An arginine stood out on the target's binding face, a charged side chain set beside a strip of phenylalanines, leucines and methionines. The target was soluble cytochrome b562 from Enterobacterales, and the binder was a 64-residue miniprotein. Structures and outcomes alike were computed, so a prediction, not an assay, settled each comparison.

Target sequence: MKDKNIDSFKKDLSSFKQSAQEAQRTSVTGNDKATFDSGMKQLLDEVNVVEATAEQKGLAPAQQEAKKLRDIMAQFHTKLGV

Starting binder: SNIPLALARVLFKFARLDFSEESQEYVRSALKRMIRKNAGDPERKRKLEEKLKEFEEFAEAVRN

Here is the predicted structure of the unmutated complex.
Amino acid sequence: MKDKNIDSFKKDLSSFKQSAQEAQRTSVTGNDKATFDSGMKQLLDEVNVVEATAEQKGLAPAQQEAKKLRDIMAQFHTKLGV
Amino acid sequence: SNIPLALARVLFKFARLDFSEESQEYVRSALKRMIRKNAGDPERKRKLEEKLKEFEEFAEAVRN
Repeated sequence: MKDKNIDSFKKDLSSFKQSAQEAQRTSVTGNDKATFDSGMKQLLDEVNVVEATAEQKGLAPAQQEAKKLRDIMAQFHTKLGV
Repeated sequence: SNIPLALARVLFKFARLDFSEESQEYVRSALKRMIRKNAGDPERKRKLEEKLKEFEEFAEAVRN
């Protein structure tokens, strides 16, 4: 694992954010729509927290906060049956 | 519905953001599970397998 700087982290975070936003625009049918939309909303809300953490506290705290993104993804993936 | 493919892209982008061994294993496991759950749709399964292959190639390239 290589050293990461704040600028590279912000770039990767923006790329992750864009992928989540694109996922929100994916056509979803039936009973999974509410769960999927809720999960993507939670994910994007946490991205906003990670962005604020990077600005206010720096790289290391932001990287720690970003681990919550994994927890959120795991939770709604379980609900979707993925 | 392209939920599985959209989620696979999100998972791959997360791995680029947090490339710890724990996160790599989470992403790998999630992609493999999605492949199994979509075995009834051969085209979607194939696309998910391509994404897993892309992930593994990325992981190997970063190591070097």

That arginine, target Arg70, met Phe14, Glu22, Ser23 and Tyr26 of the starting binder. The binder's first helix lay along the hydrophobic strip, from target Val28 and Phe36 to Phe9 and Leu13, while its second helix ran toward the target's C-terminus. Each round was built on, and compared with, the best design so far, which I call the template.

## Round 1: Tyr26

With phenylalanine in place of Tyr26, on the binder's second helix, predicted binding was enhanced. Both rings lay against target Arg70, Met73 and Ala74. The tyrosine's hydrogen bond to the Ala74 backbone disappeared, as did the contact of binder Lys37 with target Val82. Perhaps that bond never repaid the cost of stripping water from the hydroxyl. Phe26 entered the template.

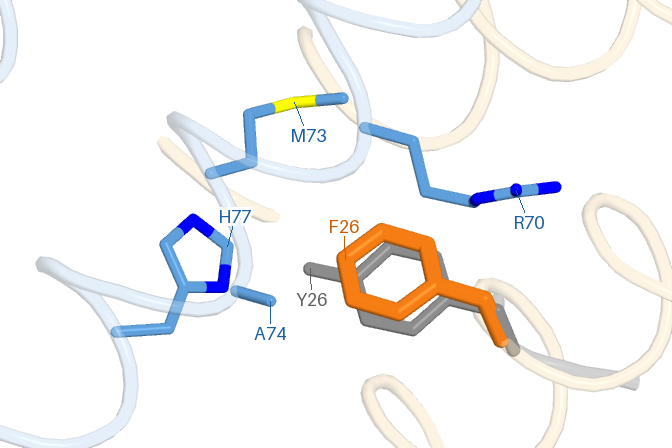
Phenylalanine (new, orange) in place of binder Tyr26 (old, gray), with target Arg70, Met73, Ala74 and His77 in blue. The close-ups each come from a single predicted structure, whose polar contacts are dashed; a bond that most other predictions lack is treated as absent in the text.

## Round 2: Ile3

Proline in place of Ile3, at the start of the first helix, was predicted to reduce affinity. Isoleucine had touched target Val28 and Phe36, whereas proline reached only Val28, and binder Leu11 drew away from target Met73. The compact ring was probably too short for this patch. The template kept isoleucine.

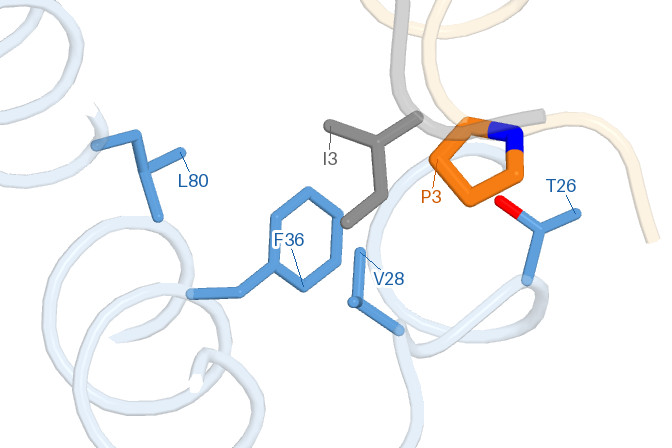
Proline in place of binder Ile3, beside target Val28, Phe36 and Leu80.

## Round 3: Arg33

The short version for threonine in place of Arg33: likely worse binding, by the prediction. From the second helix, arginine had rested against the target's last residue, Val82, and hydrogen-bonded to its backbone. Threonine met target His77 instead, which traded binder Leu7 and Leu11 for Ala30 and Met34. I suspect the loss of a long hydrogen-bond donor mattered most. Arg33 stayed.

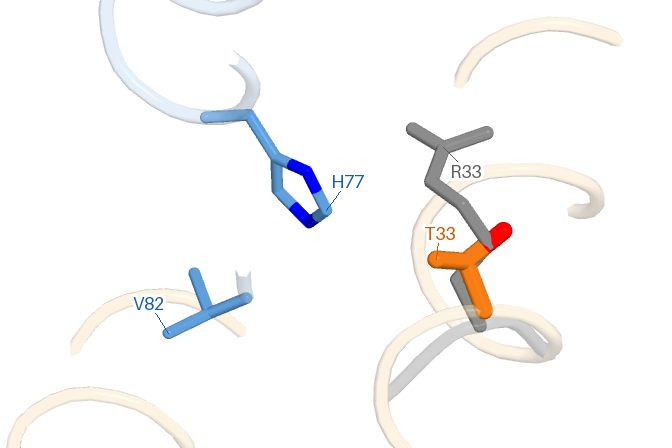
Threonine in place of binder Arg33, with target His77 and Val82.

## Round 4: Leu7

For the variant with glycine in place of Leu7, computed affinity fell far below the template's. This first-helix leucine had nestled among target Phe36, Phe76, His77 and Val82, and glycine made no lasting contact at all. The change presumably left a hydrophobic hollow empty, and glycine's flexibility may also have loosened the helix. It was dropped.

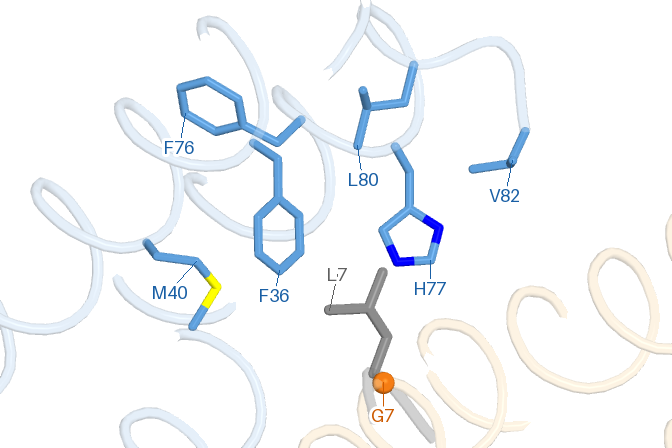
Glycine in place of binder Leu7, among target Phe36, Phe76, His77 and Val82.

## Round 5: Val10

With isoleucine in place of Val10, midway along the first helix, modelled binding was essentially unaltered. The longer side chain kept target Phe16 and Ser19 and also reached Ala20 and Met40. Nearby, binder Lys13 settled against target Ser15, while binder Leu11 lost target Met73. There seemed to be room for another carbon but little reward for it, and the template kept valine.

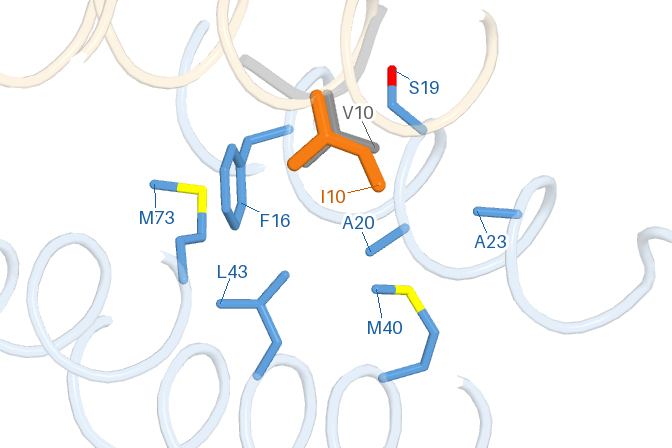
Isoleucine in place of binder Val10, facing target Phe16, Ser19, Ala20 and Met40.

## Round 6: Leu17

Phenylalanine in place of Leu17, at the end of the first helix, was predicted to reduce affinity sharply. The ring retained leucine's partners, target Phe9, Asp12 and Leu13, and added Ala66 and Leu69. However, binder Arg16 lost its backbone hydrogen bond to target Lys4, binder Asp18 its salt bridge to target Lys67, and binder Leu11 its contact with target Met73. My reading is that the bulkier ring fitted only by displacing its neighbors. Leucine remained.

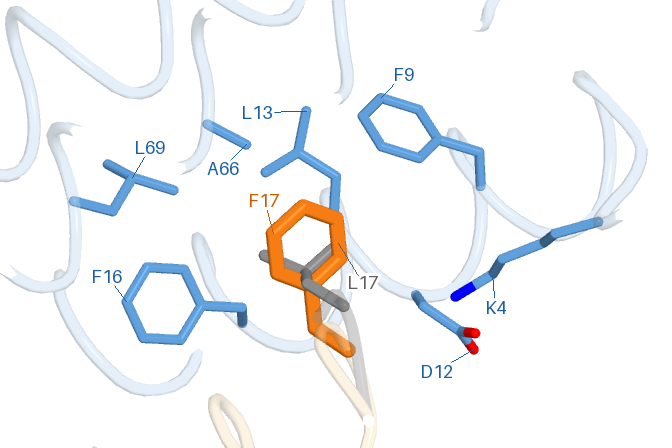
Phenylalanine in place of binder Leu17, with target Phe9, Asp12, Leu13, Ala66 and Leu69.

## Round 7: Phe26

For alanine in place of Phe26, the prediction was simple: likely much worse binding. Where the ring had covered target Arg70, Met73 and Ala74, the methyl group only grazed Arg70. Farther along the helix, binder Arg33 lost its hydrogen bond to target Val82, and binder Met34 lost contact with the same residue. The ring therefore appeared to help seat the whole second helix, and it was retained.

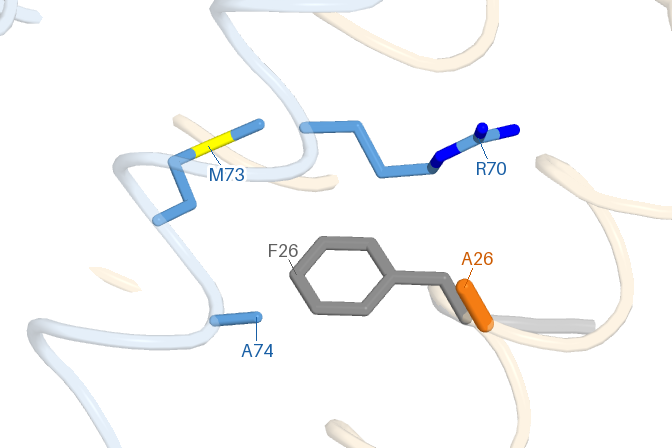
Alanine in place of binder Phe26, opposite target Arg70, Met73 and Ala74.

## Round 8: Phe19

With tyrosine in place of Phe19, in the loop after the first helix, expected affinity stayed about level. Phenylalanine had leaned on target Met1 and Lys4, and tyrosine kept only Lys4. This edge of the site, against the target's N-terminal tail, seemed to tolerate either ring. The template was unchanged.

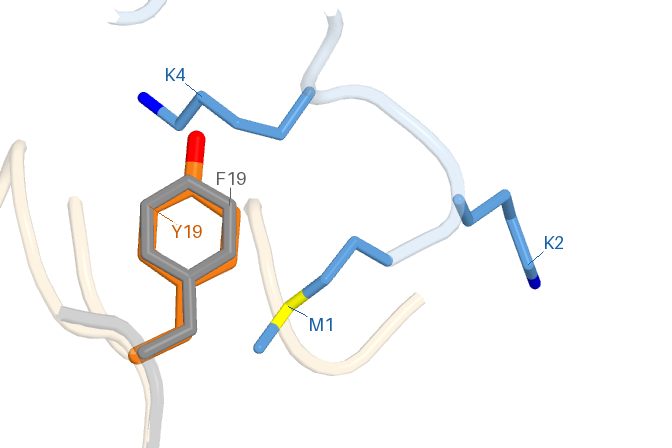
Tyrosine in place of binder Phe19, near target Met1, Lys2 and Lys4.

## Round 9: Ile3

Once methionine stood in place of Ile3, predicted binding was enhanced. It held target Val28 and Phe36, as isoleucine had, and extended to Leu80. A long, flexible side chain plausibly filled more of this patch, consistent with the decline for the shorter proline. Binder Lys13 also closed on target Ser15 and binder Leu11 left target Met73, but those shifts had accompanied a neutral result in round 5. Met3 joined Phe26 in the template.

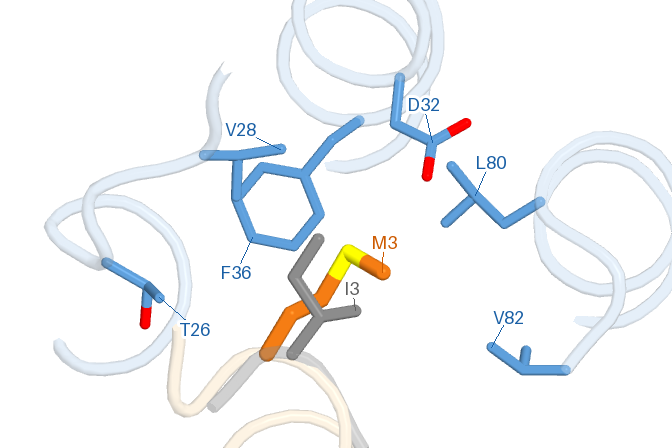
Methionine in place of binder Ile3, with target Val28, Phe36 and Leu80.

## Round 10: Phe26

Isoleucine in place of Phe26 was computed to be strongly affinity-reducing. It kept target Arg70 but missed Met73 and Ala74. Binder Leu11, Glu22 and Ala30 gained contacts, yet the links from binder Asp18, Ser23 and Leu7 to target Lys67, Arg70 and His77, respectively, were lost. Together with alanine, this suggested that hydrophobicity was not enough and that the surface suited a broad, flat ring. Phe26 stayed.

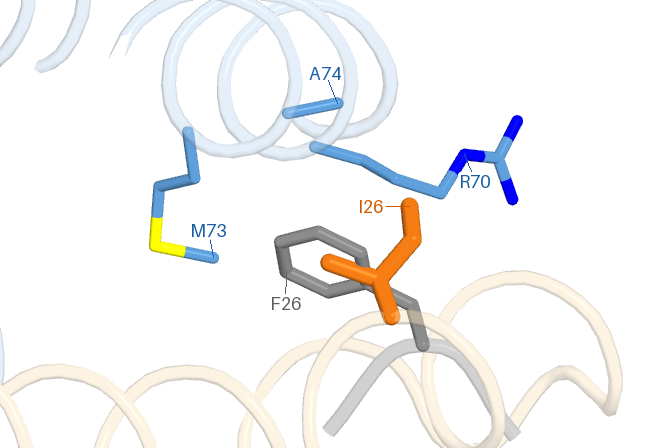
Isoleucine in place of binder Phe26, opposite target Arg70, Met73 and Ala74.

## Round 11: Arg33

The short version for methionine in place of Arg33: worse predicted binding. Methionine merely brushed target Val82, without arginine's close contact or its hydrogen bond to the backbone. A new contact between binder Lys13 and target Ser19 did not compensate. Since neither short, polar threonine nor long, nonpolar methionine served, the position probably needed both reach and a donor, perhaps a charged one. The template kept arginine.

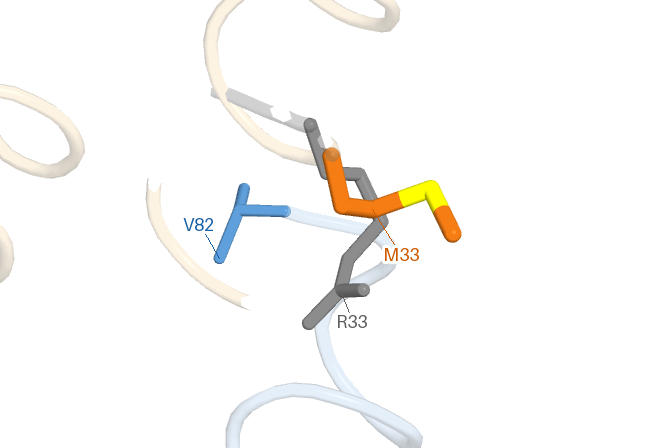
Methionine in place of binder Arg33, beside target Val82.

## Round 12: Met3 and Val10

For the variant with isoleucine in place of Met3 and leucine in place of Val10, modelled affinity fell. Ile3 gave up target Leu80, while Leu10 added target Ala20 and Met40 to valine's partners. Among other shifts, binder Ala6 and Leu7 lost target Ala23 and Phe36, respectively. Undoing round 9 could by itself explain a decline, so leucine's share was uncertain. Neither change was kept.

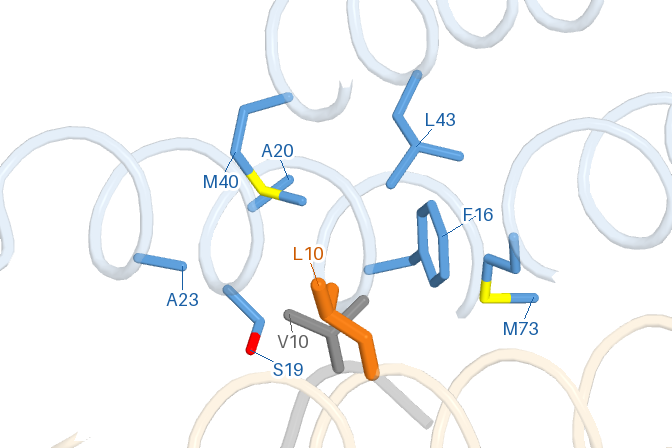
Leucine in place of binder Val10, facing target Phe16, Ser19, Ala20 and Met40.

## Round 13: Met3 and Leu11

With phenylalanine in place of Met3 and arginine in place of Leu11, both on the first helix, predicted binding was greatly reduced. Phe3 touched target Val28 and Phe36 but not Leu80. Arg11 kept leucine's contact with target His77 and added a hydrogen bond to it. Although residues around the binder's loop gained contacts, binder Leu7 came away from target Phe36 and His77. Either larger side chain might have crowded that leucine, but their effects could not be separated. Both were discarded.

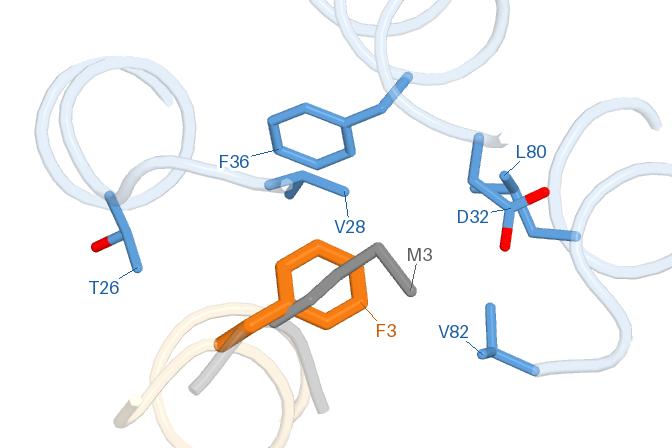
Phenylalanine in place of binder Met3, with target Val28, Phe36 and Leu80.

## Round 14: Leu11 and Arg16

Phenylalanine in place of Leu11, together with proline in place of Arg16, was predicted to enhance affinity. Leucine had touched only target His77, whereas the ring spanned Met73 and His77. Proline, in the last turn of the first helix, preserved the backbone hydrogen bond to target Lys4 and added contact with target Asp12.

Elsewhere, binder Ser1 bonded to the backbone of target Ser27 and binder Met3 reached target Asp32 and Val82, though binder Leu7, Lys13 and Arg33 shed some packing. Better coverage of Met73 or a stiffer helix end could have helped, but neither change was tested alone. Both entered the template.

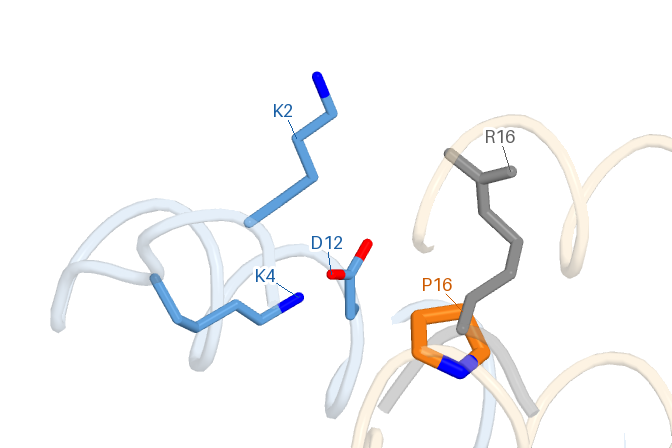
Proline in place of binder Arg16, near target Lys2, Lys4 and Asp12.

## Round 15: Asp18

For tryptophan in place of Asp18, in the binder's loop, the prediction came down to much worse binding. Aspartate had formed salt bridges with target Lys67 and Arg70, while the indole only lay against Lys67. Binder Met3 and Phe19 lost contacts too. A neutral ring was presumably a poor exchange for a carboxylate between positive charges, and Asp18 remained.

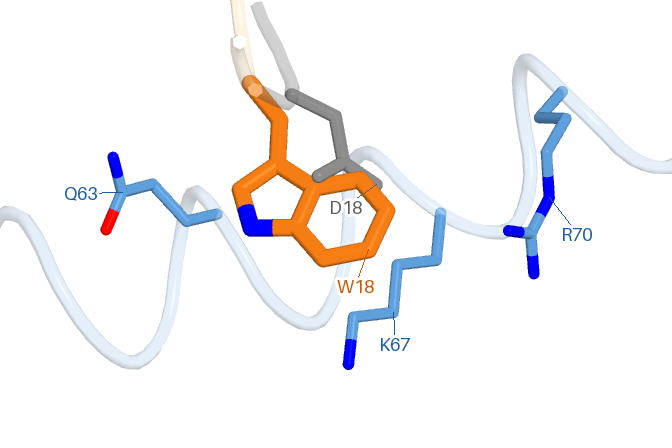
Tryptophan in place of binder Asp18, with target Gln63, Lys67 and Arg70.

## Round 16: Pro4

With phenylalanine in place of Pro4, computed affinity fell steeply. Both residues touched target Val82, so the direct contact did not explain the drop. Binder Ser1 and Arg33 lost hydrogen bonds to the backbones of target Ser27 and His77, and binder Met3 left Val82, although binder Ala30 and Arg33 gained some packing. Proline suits the first turn of a helix and may have held the binder's N-terminus in position. It was retained.

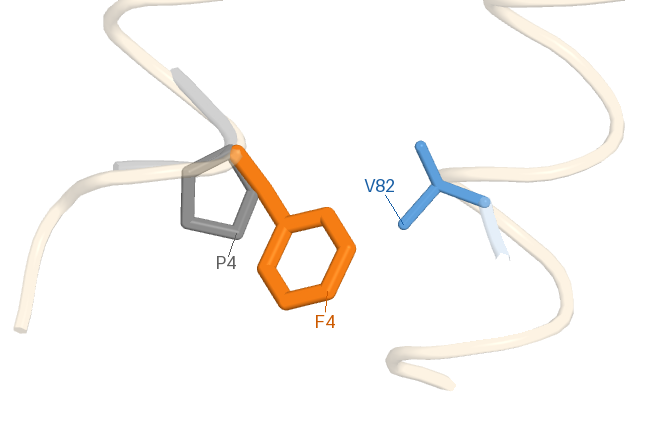
Phenylalanine in place of binder Pro4, beside target Val82.

## What the target wanted

The best design came from round 14 and carried Met3, Phe11, Pro16 and Phe26. It ranked far above the start, and its interface was predicted with confidence.

Final binder: SNMPLALARVFFKFAPLDFSEESQEFVRSALKRMIRKNAGDPERKRKLEEKLKEFEEFAEAVRN

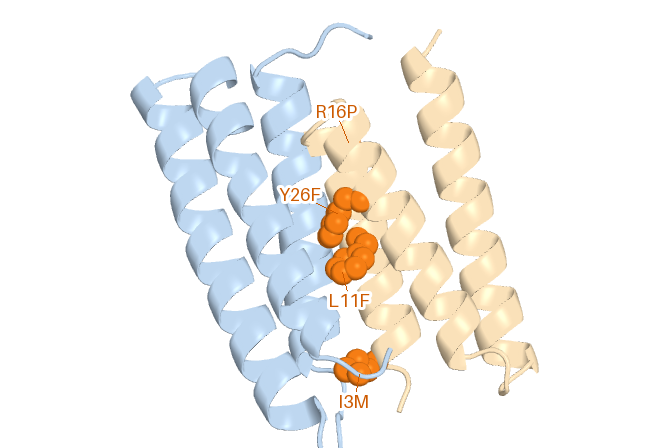
The whole final complex, with the target pale blue, the binder pale orange and the side chains that differ from the start as orange spheres.

The predictions favored a first helix with well-fitted hydrophobic side chains: a flexible methionine at binder position 3 for target Val28, Phe36 and Leu80, a leucine at 7 for target Phe36 and Phe76, and a leucine at 17 for target Phe9 and Leu13. Valine or isoleucine served at position 10, and Phe11 and Pro16 were favored as a pair. Binder Phe14 sat centrally but was never varied.

Beyond that helix, they favored an aspartate at binder position 18 for target Lys67 and Arg70, a phenylalanine at 26 across target Arg70, Met73 and Ala74, and an arginine at 33 to reach the target's C-terminal backbone. Either phenylalanine or tyrosine suited position 19.

They argued against shrinking positions 3, 7 or 26, replacing Arg33, or putting large rings at 4, 17 or 18. Added contacts alone were a poor guide to predicted binding, particularly when neighboring salt bridges and backbone hydrogen bonds were lost in exchange.